# Minibinder variants against a DUF4375 protein

The starting design was a 91-residue minibinder that laid its second and third helices against a DUF4375 domain-containing protein from Acinetobacter.

Target sequence: MYDIEKAIFKVKLELETITPEEIQRWAIEALEKDPSNDLALEICFLSTPEQVTTYFNQLSRNLFNTGLIKESVNNFLKDYVEKHLELVKSQELLFPFLQKLLALSKAVENEDLFELLNYYDDQFYLSFEGYTPSEPDDVFKEFINDLKDFLSTQI

Starting design: SVTLEDALFEAEDVREQVKIPHFKVVAAALIKRVRKYKGKMSDEYLINTIISVIIRIEGLDAGDEDATEVSEEEVLEYRPIVARRHRRRRQ

A model of the two together, with the target as the first chain:
């Protein structure tokens, strides 16, 4: 029953938008508000931040197979991308951003997302090195448009 | 033999004794959940649930990093201790 919440926490951990300590704090507050929250209860048994990380790393791949969970993850990713638009304009910040998204695509086993990200990783490299006529700003606009379209049309 | 009342007394005692604040929250939530399901689930199931959670809490509160899993054998060994501990309170 808490599968969407589990999936979003796993994605947030992969993207480093939440810490294991913040999840622990969330669990205490959630259990106080609703003693029947089974996810909060299970997380409260985890004594260390490392145990929380392990818990989410061990979640079944099948978690991400349902359309409702995929839609929720894609909606979160659209918001995440929007918040990072200014950060991706320099080479120094762009490639760590892409590497986080690539790692996430592997963790949730989304091959189509991985292929899209890998294509643009190459295109940005070529553009920054001057091997194509496309400037990095133009590649970036194409990337964001294609990524947003992908996340909006995913079944 | 151990009763549901014995197990609830033990859970209340554990809540008062544990040092780590979030284990007090877990114990309080456990007690509340068990009282909600009293009469809706078997007493035996509820007793074993309480004792399993209590053993985990006490071990983790004492710093035993391995106390995250509780075997059926541990629960069975703990049940008579709980029964004896709370017999006088049921008078």
């Amino acid at each position: 029953m808490y599968d969407i919440e589990k999936a979003i926490f796993k994605v947030k951990l992969e993207l480093e938008t939440i810490t294991p300590e913040e999840i622990q704090r969330w669990a205490i507050e959630a259990l106080e508000k609703d003693p029947s929250n089974d996810l909060a209860l299970e997380i409260c048994f985890l004594s260390t931040p490392e145990q929380v990380t392990t818990y989410f790393n061990q979640l079944s791949r099948n978690l991400f197979n349902t359309g409702l969970i995929k839609e929720s993850v894609n909606n979160f990713l659209k918001d995440y991308v929007e918040k990072h638009l200014e950060l991706v304009k320099s080479q120094e910040l762009l490639f760590p951003f892409l590497q986080k998204l690539l790692a996430l695509s592997k963790a949730v086993e989304n091959e189509d997302l991985f292929e899209l990200l890998n294509y643009y990783d190459d295109q940005f490299y070529l553009s920054f090195e001057g091997y194509t006529p496309s400037e990095p700003d133009d590649v970036f606009k194409e990337f964001i448009n294609d990524l947003k379209d992908f996340l909006s049309t995913q079944i | 033999s151990v009763t549901l009342e014995d197990a609830l007394f033990e859970a209340e005692d554990v809540r008062e004794q544990v040092k780590i604040p979030h284990f007090k929250v877990v114990a309080a939530a456990l007690i509340k959940r068990v009282r909600k399901y009293k009469g809706k689930m078997s007493d035996e199931y509820l007793i074993n649930t309480i004792i399993s959670v209590i053993i985990r809490i006490e071990g983790l509160d004492a710093g035993d990093e391995d106390a995250t899993e509780v075997s059926e054998e541990e629960v069975l060994e703990y049940r008579p201790i709980v029964a004896r501990r709370h017999r006088r309170r049921r008078q």

On binder helix 2, H22 met target I28, V25 met target E32, and V26 sat against target L41, C44 and F45. Binder A29 and K32 lay by target P35, and binder R33 formed a salt bridge with target D38. From helix 3, V53, R56 and I57 gathered around target F45. All complexes were modeled, and every outcome is a prediction rather than a measurement.

## Trial 1: R56E/E65D

Binder R56 paired with target E42 and leaned on target F45, while E65, in a binder loop, grazed target Q51. The predicted effect was negative, and no reliable pose emerged. Reversing the charge beside target E42 may have introduced repulsion, though neither swap was tested alone.

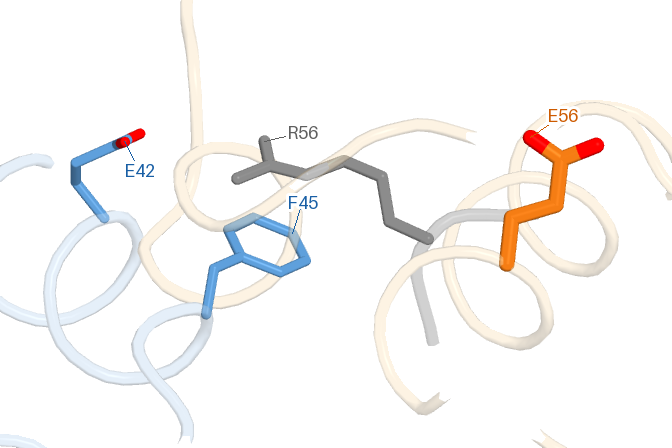
R56E overlaid on the earlier pose near target E42 and F45, with the old side chain gray, the new one orange and target residues blue. Dashes in these pictures mark polar contacts in a single prediction; a bond that most other predictions lack is treated as absent in the text.

## Trial 2: A29W/K32G

On binder helix 2, A29 touched target L31 and P35, and K32 also reached that proline. The swaps had a negative predicted effect, leaving the binder's placement uncertain. Tryptophan may have been too bulky, and glycine tends to loosen a helix.

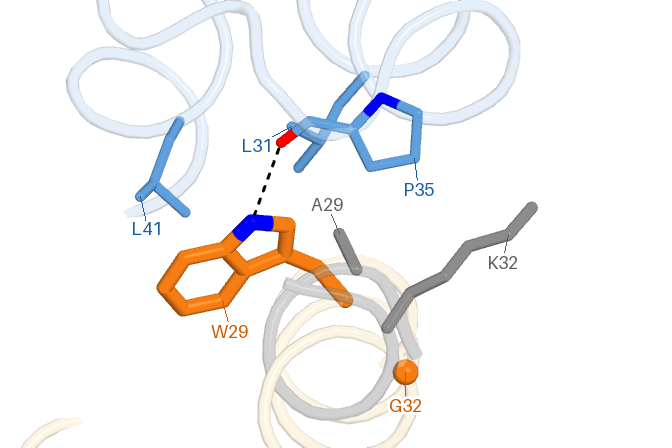
A29W/K32G beside target L31, P35 and L41.

## Trial 3: V25M/A29V

These swaps enlarged binder V25, which touched target E32, and binder A29, beside target L31 and P35. The predicted effect was negative. No dependable complex resulted, perhaps because larger side chains held helix 2 away from the target.

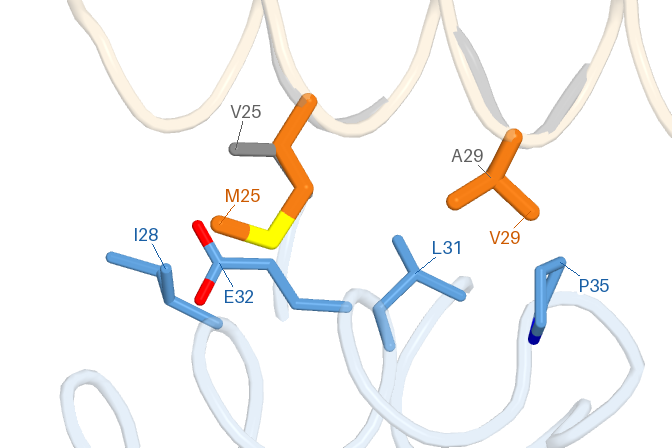
V25M/A29V overlaid on the earlier pose near target I28, L31, E32 and P35.

## Trial 4: H22Y/K32Y

Tyrosines replaced binder H22 and K32, which rested on target I28 and P35 respectively. The pair was negative in predicted effect, and its pose was unresolved. Either ring might have fitted poorly in the starting arrangement.

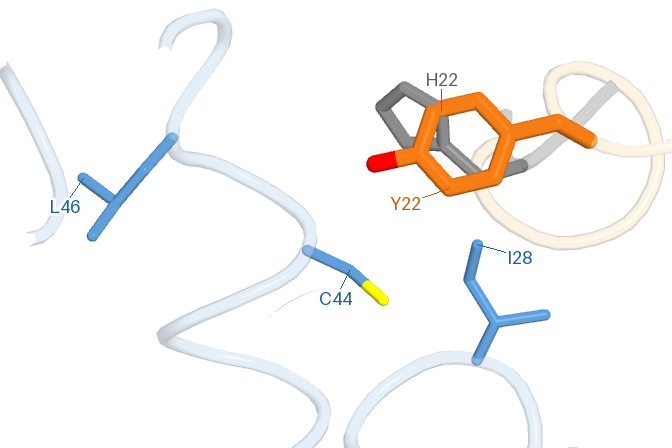
H22Y beside target I28, C44 and L46.

## Trial 5: H22Q/V25E

Binder H22, against target I28, became glutamine, and binder V25, against target E32, became glutamate. The predicted effect was strongly positive, and this variant became the parent sequence.

The binder shifted. Its Q22 hydrogen-bonded to the backbone of target C44 and touched target S47, while its E25 only brushed target R25 and I28. Binder V26 left target F45, binder K32 left target P35, and the salt bridge to target D38 disappeared. The new seating may have mattered more than any single contact.

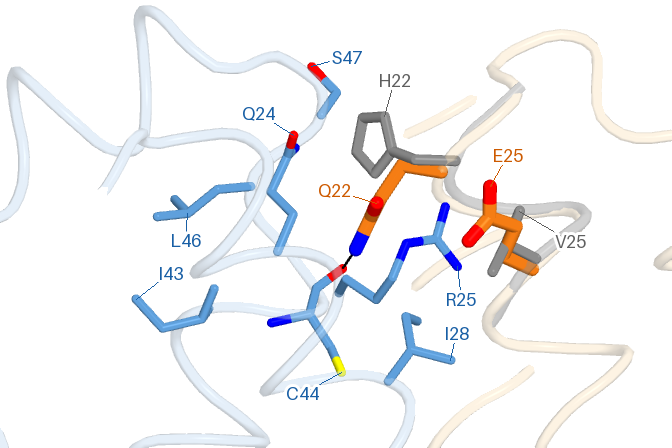
H22Q/V25E near target R25, I28, C44 and S47, with the old binder overlaid on the new pose.

## Trial 6: F23D/A29L

In the shifted pose, binder F23 lay on target F45 and S47, and binder A29 on target L31 and E32. Replacing them had a strongly negative predicted effect. The binder found no clear position, plausibly through losing an aromatic contact, crowding by leucine, or both.

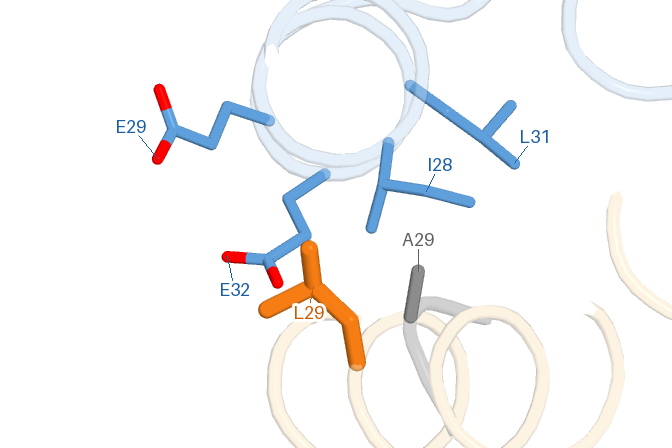
A29L overlaid on the earlier pose near target I28, L31 and E32.

## Trial 7: E25W/I57V

Binder E25 skimmed target R25 and I28, and I57 on binder helix 3 touched target F45. The predicted effect was strongly negative, with no trustworthy pose. Tryptophan removed a charge that may have favored the new seating, while valine shortened a hydrophobic side chain at the interface.

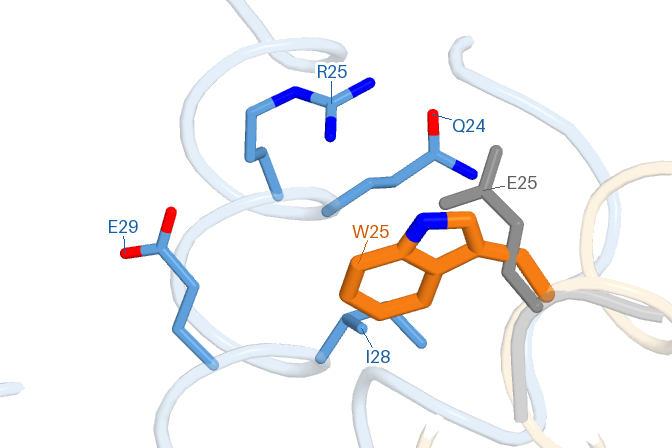
E25W overlaid on the earlier pose near target R25 and I28.

## Trial 8: Q22N/T49L

Binder Q22 bonded to the target C44 backbone and touched target S47, while T49 on binder helix 3 just reached target P35. A large negative effect was predicted, and the complex was poorly defined. Asparagine, one carbon shorter, may have missed the backbone, although leucine could also have been responsible.

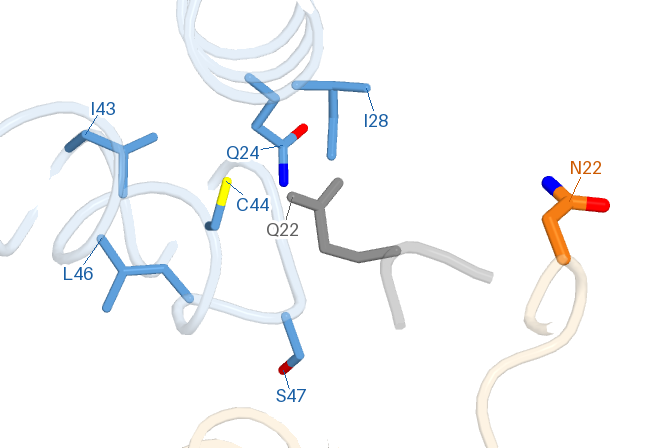
Q22N overlaid on the earlier pose near target C44 and S47.

## Trial 9: Q22H/A27L

Binder Q22, beside target C44 and S47, reverted to histidine, and binder A27, which had no consistent target contact, became leucine. The predicted effect was positive, and both swaps entered the parent sequence.

Binder H22 now hydrogen-bonded to the backbones of target C44 and L46 and touched target I28 and S47. Binder R56 regained its salt bridge with target E42, while binder I20 left target S47. The leucine still made no consistent contact, so any contribution was probably indirect. Histidine's return suggests that losing it had not been the main benefit in trial 5.

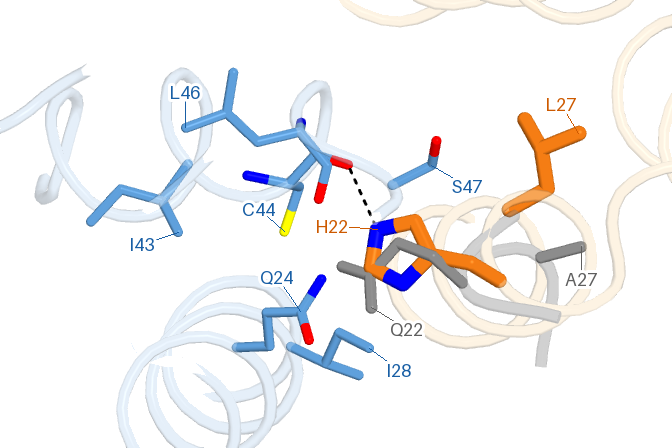
Q22H/A27L with target I28, C44, L46 and S47.

## Trial 10: A29H/R33K

Binder A29 touched target E32. Binder R33 lay along target L31, E32 and P35, bonding to the proline's backbone. The predicted effect was strongly negative. Histidine reached target I28 and hydrogen-bonded to target E32, while lysine kept the packing but lost the backbone bond. The added contacts evidently did not suffice, and bulk at binder position 29 was again a possible cause.

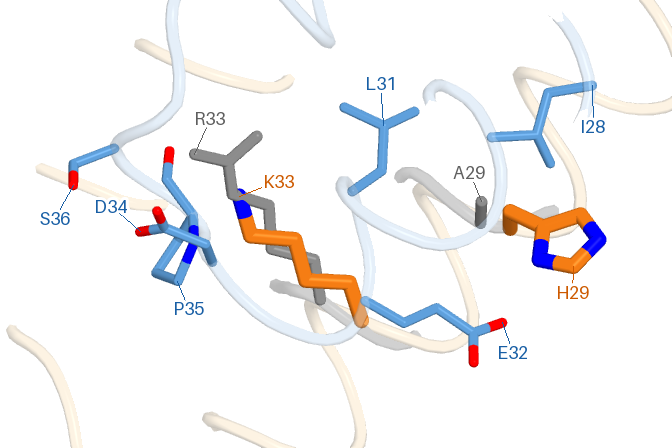
A29H/R33K beside target I28, L31, E32 and P35.

## Trial 11: R33S/Y45F

Serine replaced binder R33, next to target L31, E32 and P35. On binder helix 3, phenylalanine replaced Y45, which grazed target P35. The predicted effect was positive, making this the parent sequence.

Binder S33 hydrogen-bonded to the target L31 backbone and still touched target E32 and P35, and binder F45 met target S36. Binder L30 and V34 gained contact with target P35, and binder A29 with target I28, although the salt bridge to target E42 was lost. A smaller residue may have let helix 2 settle closer, but the swaps were not separated.

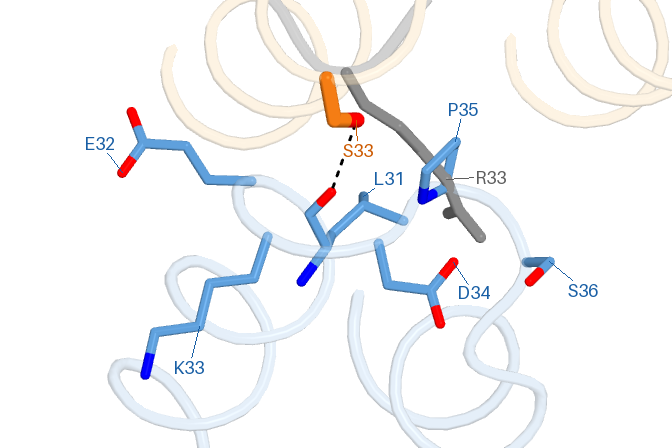
R33S beside target L31, E32 and P35.

## Trial 12: F23L/L30R

Binder F23 covered target F45 and S47, and binder L30 touched target L31 and P35. These swaps carried a large negative predicted effect. Arginine kept its predecessor's contacts and bonded to the target P35 backbone, but the pose moved. Binder L23 made no lasting contact, and binder H22 lost target I28, L46 and S47. The aromatic ring may have anchored that end of helix 2.

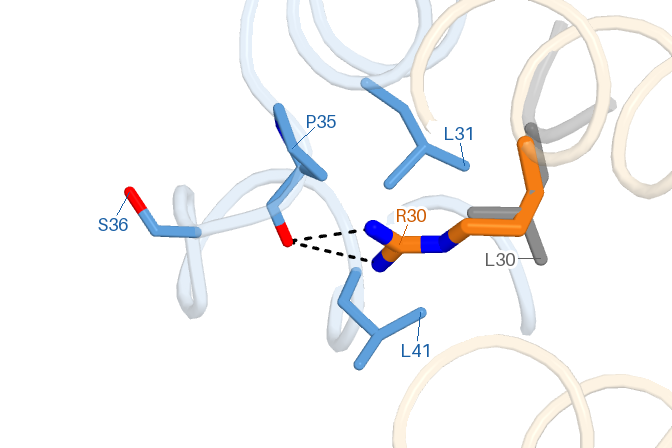
L30R beside target L31 and P35.

## Trial 13: H22F/Y37N

Binder H22 bonded to the target backbone at C44 and L46, and binder Y37 rested on target P35. The predicted effect was neutral, so the parent sequence stayed. Phenylalanine contacted target Q24, I28, C44, L46 and S47, asparagine still reached the proline, and nearby contacts rearranged. Broader packing may have offset the lost hydrogen bonds.

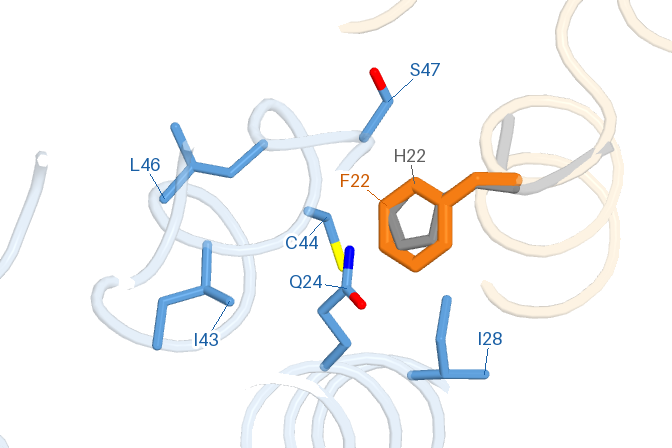
H22F among target Q24, I28, C44, L46 and S47.

## Trial 14: T49I/R56K

On binder helix 3, T49 touched target L41 and R56 touched target F45. The prediction was essentially unchanged, and neither swap was kept. Both contacts persisted, and isoleucine added target S36. Binder T68 reached target F45 while binder M41 and L46 left target P35, so gains and losses may have cancelled.

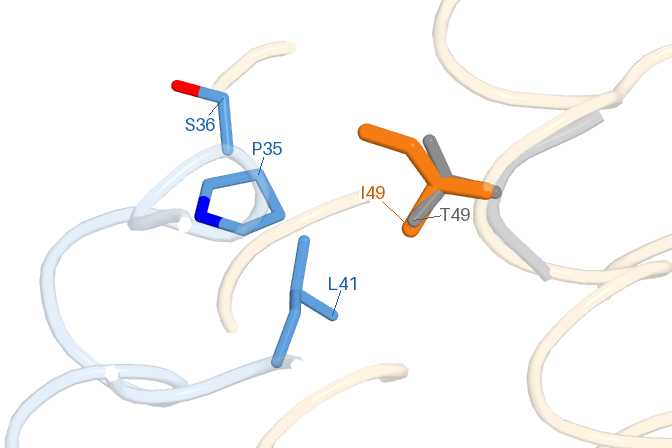
T49I beside target P35, S36 and L41.

## Trial 15: L46P/R56A

Binder L46 sat against target P35, and binder R56 against target F45. With a neutral predicted effect, the swaps were not carried forward. The new proline lost contact with the target, but alanine still touched target F45, now joined by binder T68. The long arginine seemed dispensable in this pose.

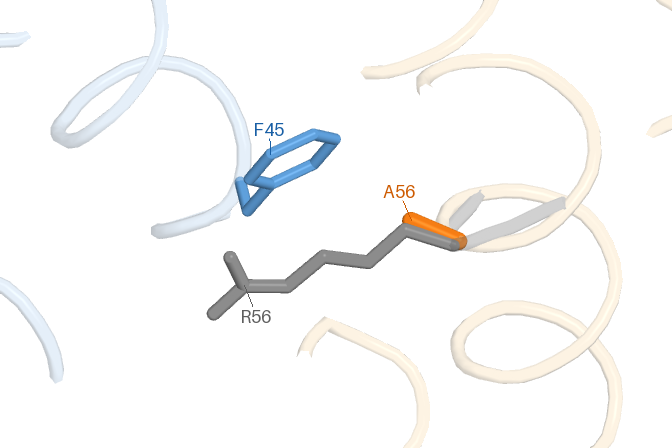
R56A beside target F45.

## Trial 16: K32Y/Y37T

Binder K32 formed a salt bridge with target E32, and binder Y37 lay on target P35. The predicted effect was again neutral, leaving the parent sequence in place. Each replacement touched the same target residue as before, suggesting that the charge pair was not essential.

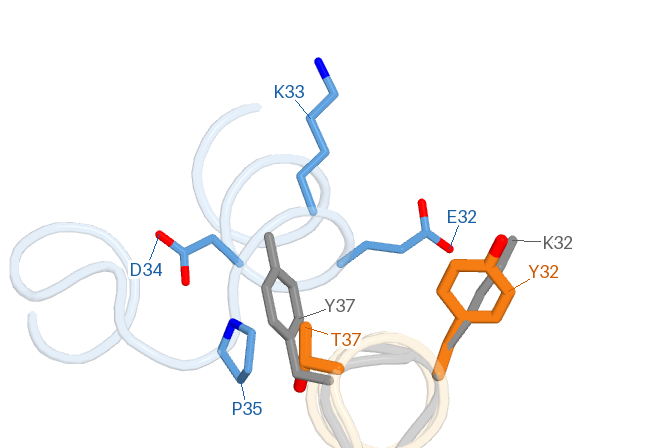
K32Y/Y37T beside target E32 and P35.

## Trial 17: I20E/I54V

I20, in a binder loop, brushed target S47, while I54 on binder helix 3 had no regular target partner. No appreciable effect was predicted, and the parent sequence stood. Binder E20 settled on target S47, valine remained out of contact, and binder E25 paired with target R25. The contacts do not explain why these additions brought no gain.

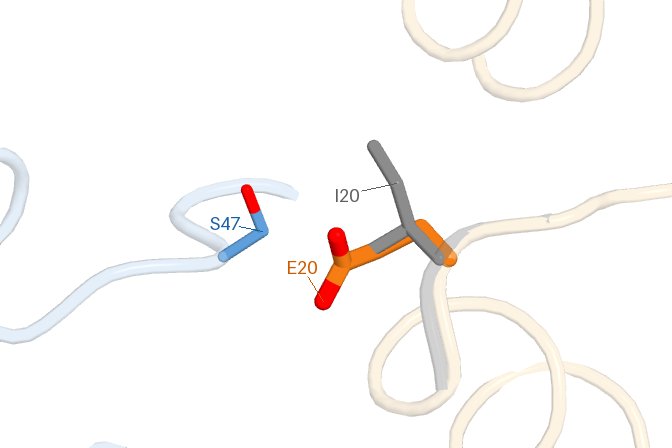
I20E beside target S47.

## Trial 18: V26Y/K32T

Binder V26 sat on target C44, and binder K32 paired with target E32. The predicted effect was strongly negative, and the binder could not be placed reliably. Since the salt bridge had appeared dispensable, crowding by tyrosine is the likelier cause, although threonine may also have weakened the helix.

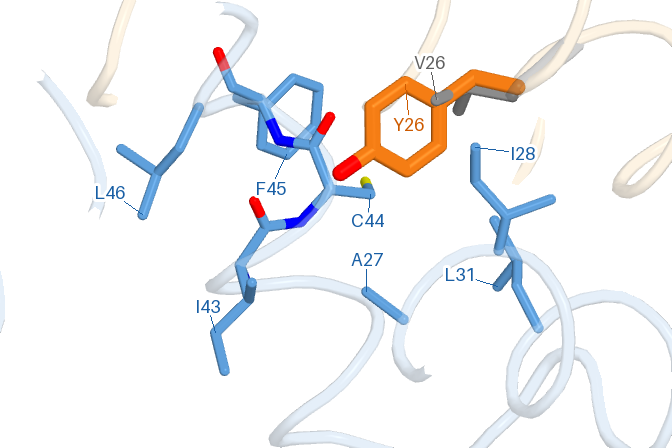
V26Y overlaid on the earlier pose near target I28, L31 and C44.

## What the target wants from a binder

The best design came from trial 11. It differed from the start by V25E/A27L/R33S/Y45F, with a strongly positive predicted effect overall and a confidently modeled interface.

Best design: SVTLEDALFEAEDVREQVKIPHFKEVLAALIKSVRKYKGKMSDEFLINTIISVIIRIEGLDAGDEDATEVSEEEVLEYRPIVARRHRRRRQ

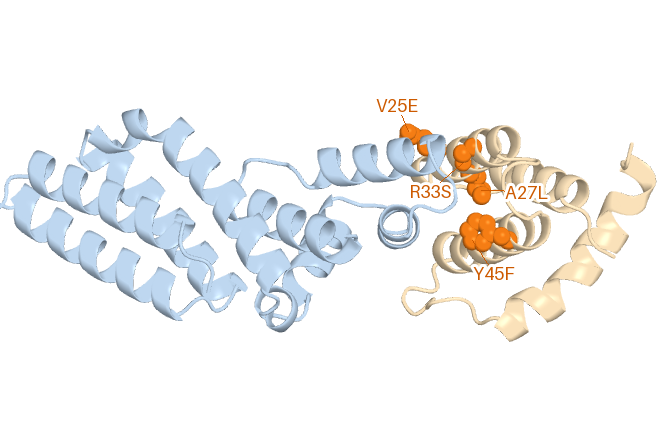
The whole final complex, with the target pale blue, the binder pale orange and side chains that differ from the start as orange spheres.

The predictions favored binder helix 2 lying across target I28, L31, E32 and P35, with one end against the target loop from C44 to S47. At that end, they favored an aromatic F23 on the binder and a residue at 22 able to reach the loop, either histidine through backbone hydrogen bonds or phenylalanine through packing. Further along the binder, they favored glutamate at 25, compact V26 and A29, hydrophobic L30 and a small hydrogen-bonding serine at 33. On binder helix 3, V53, I57 and L60 gave target F45 a hydrophobic partner surface.

Binder positions 32, 37, 49 and 56 tolerated some variety, and extra salt bridges did not reliably help. The predictions disfavored variants that enlarged binder residues 26 or 29, removed the ring at 23, or placed asparagine at 22, tryptophan at 25 or, in the starting pose, glutamate at 56. Because swaps always came in pairs, each of these preferences remains an inference.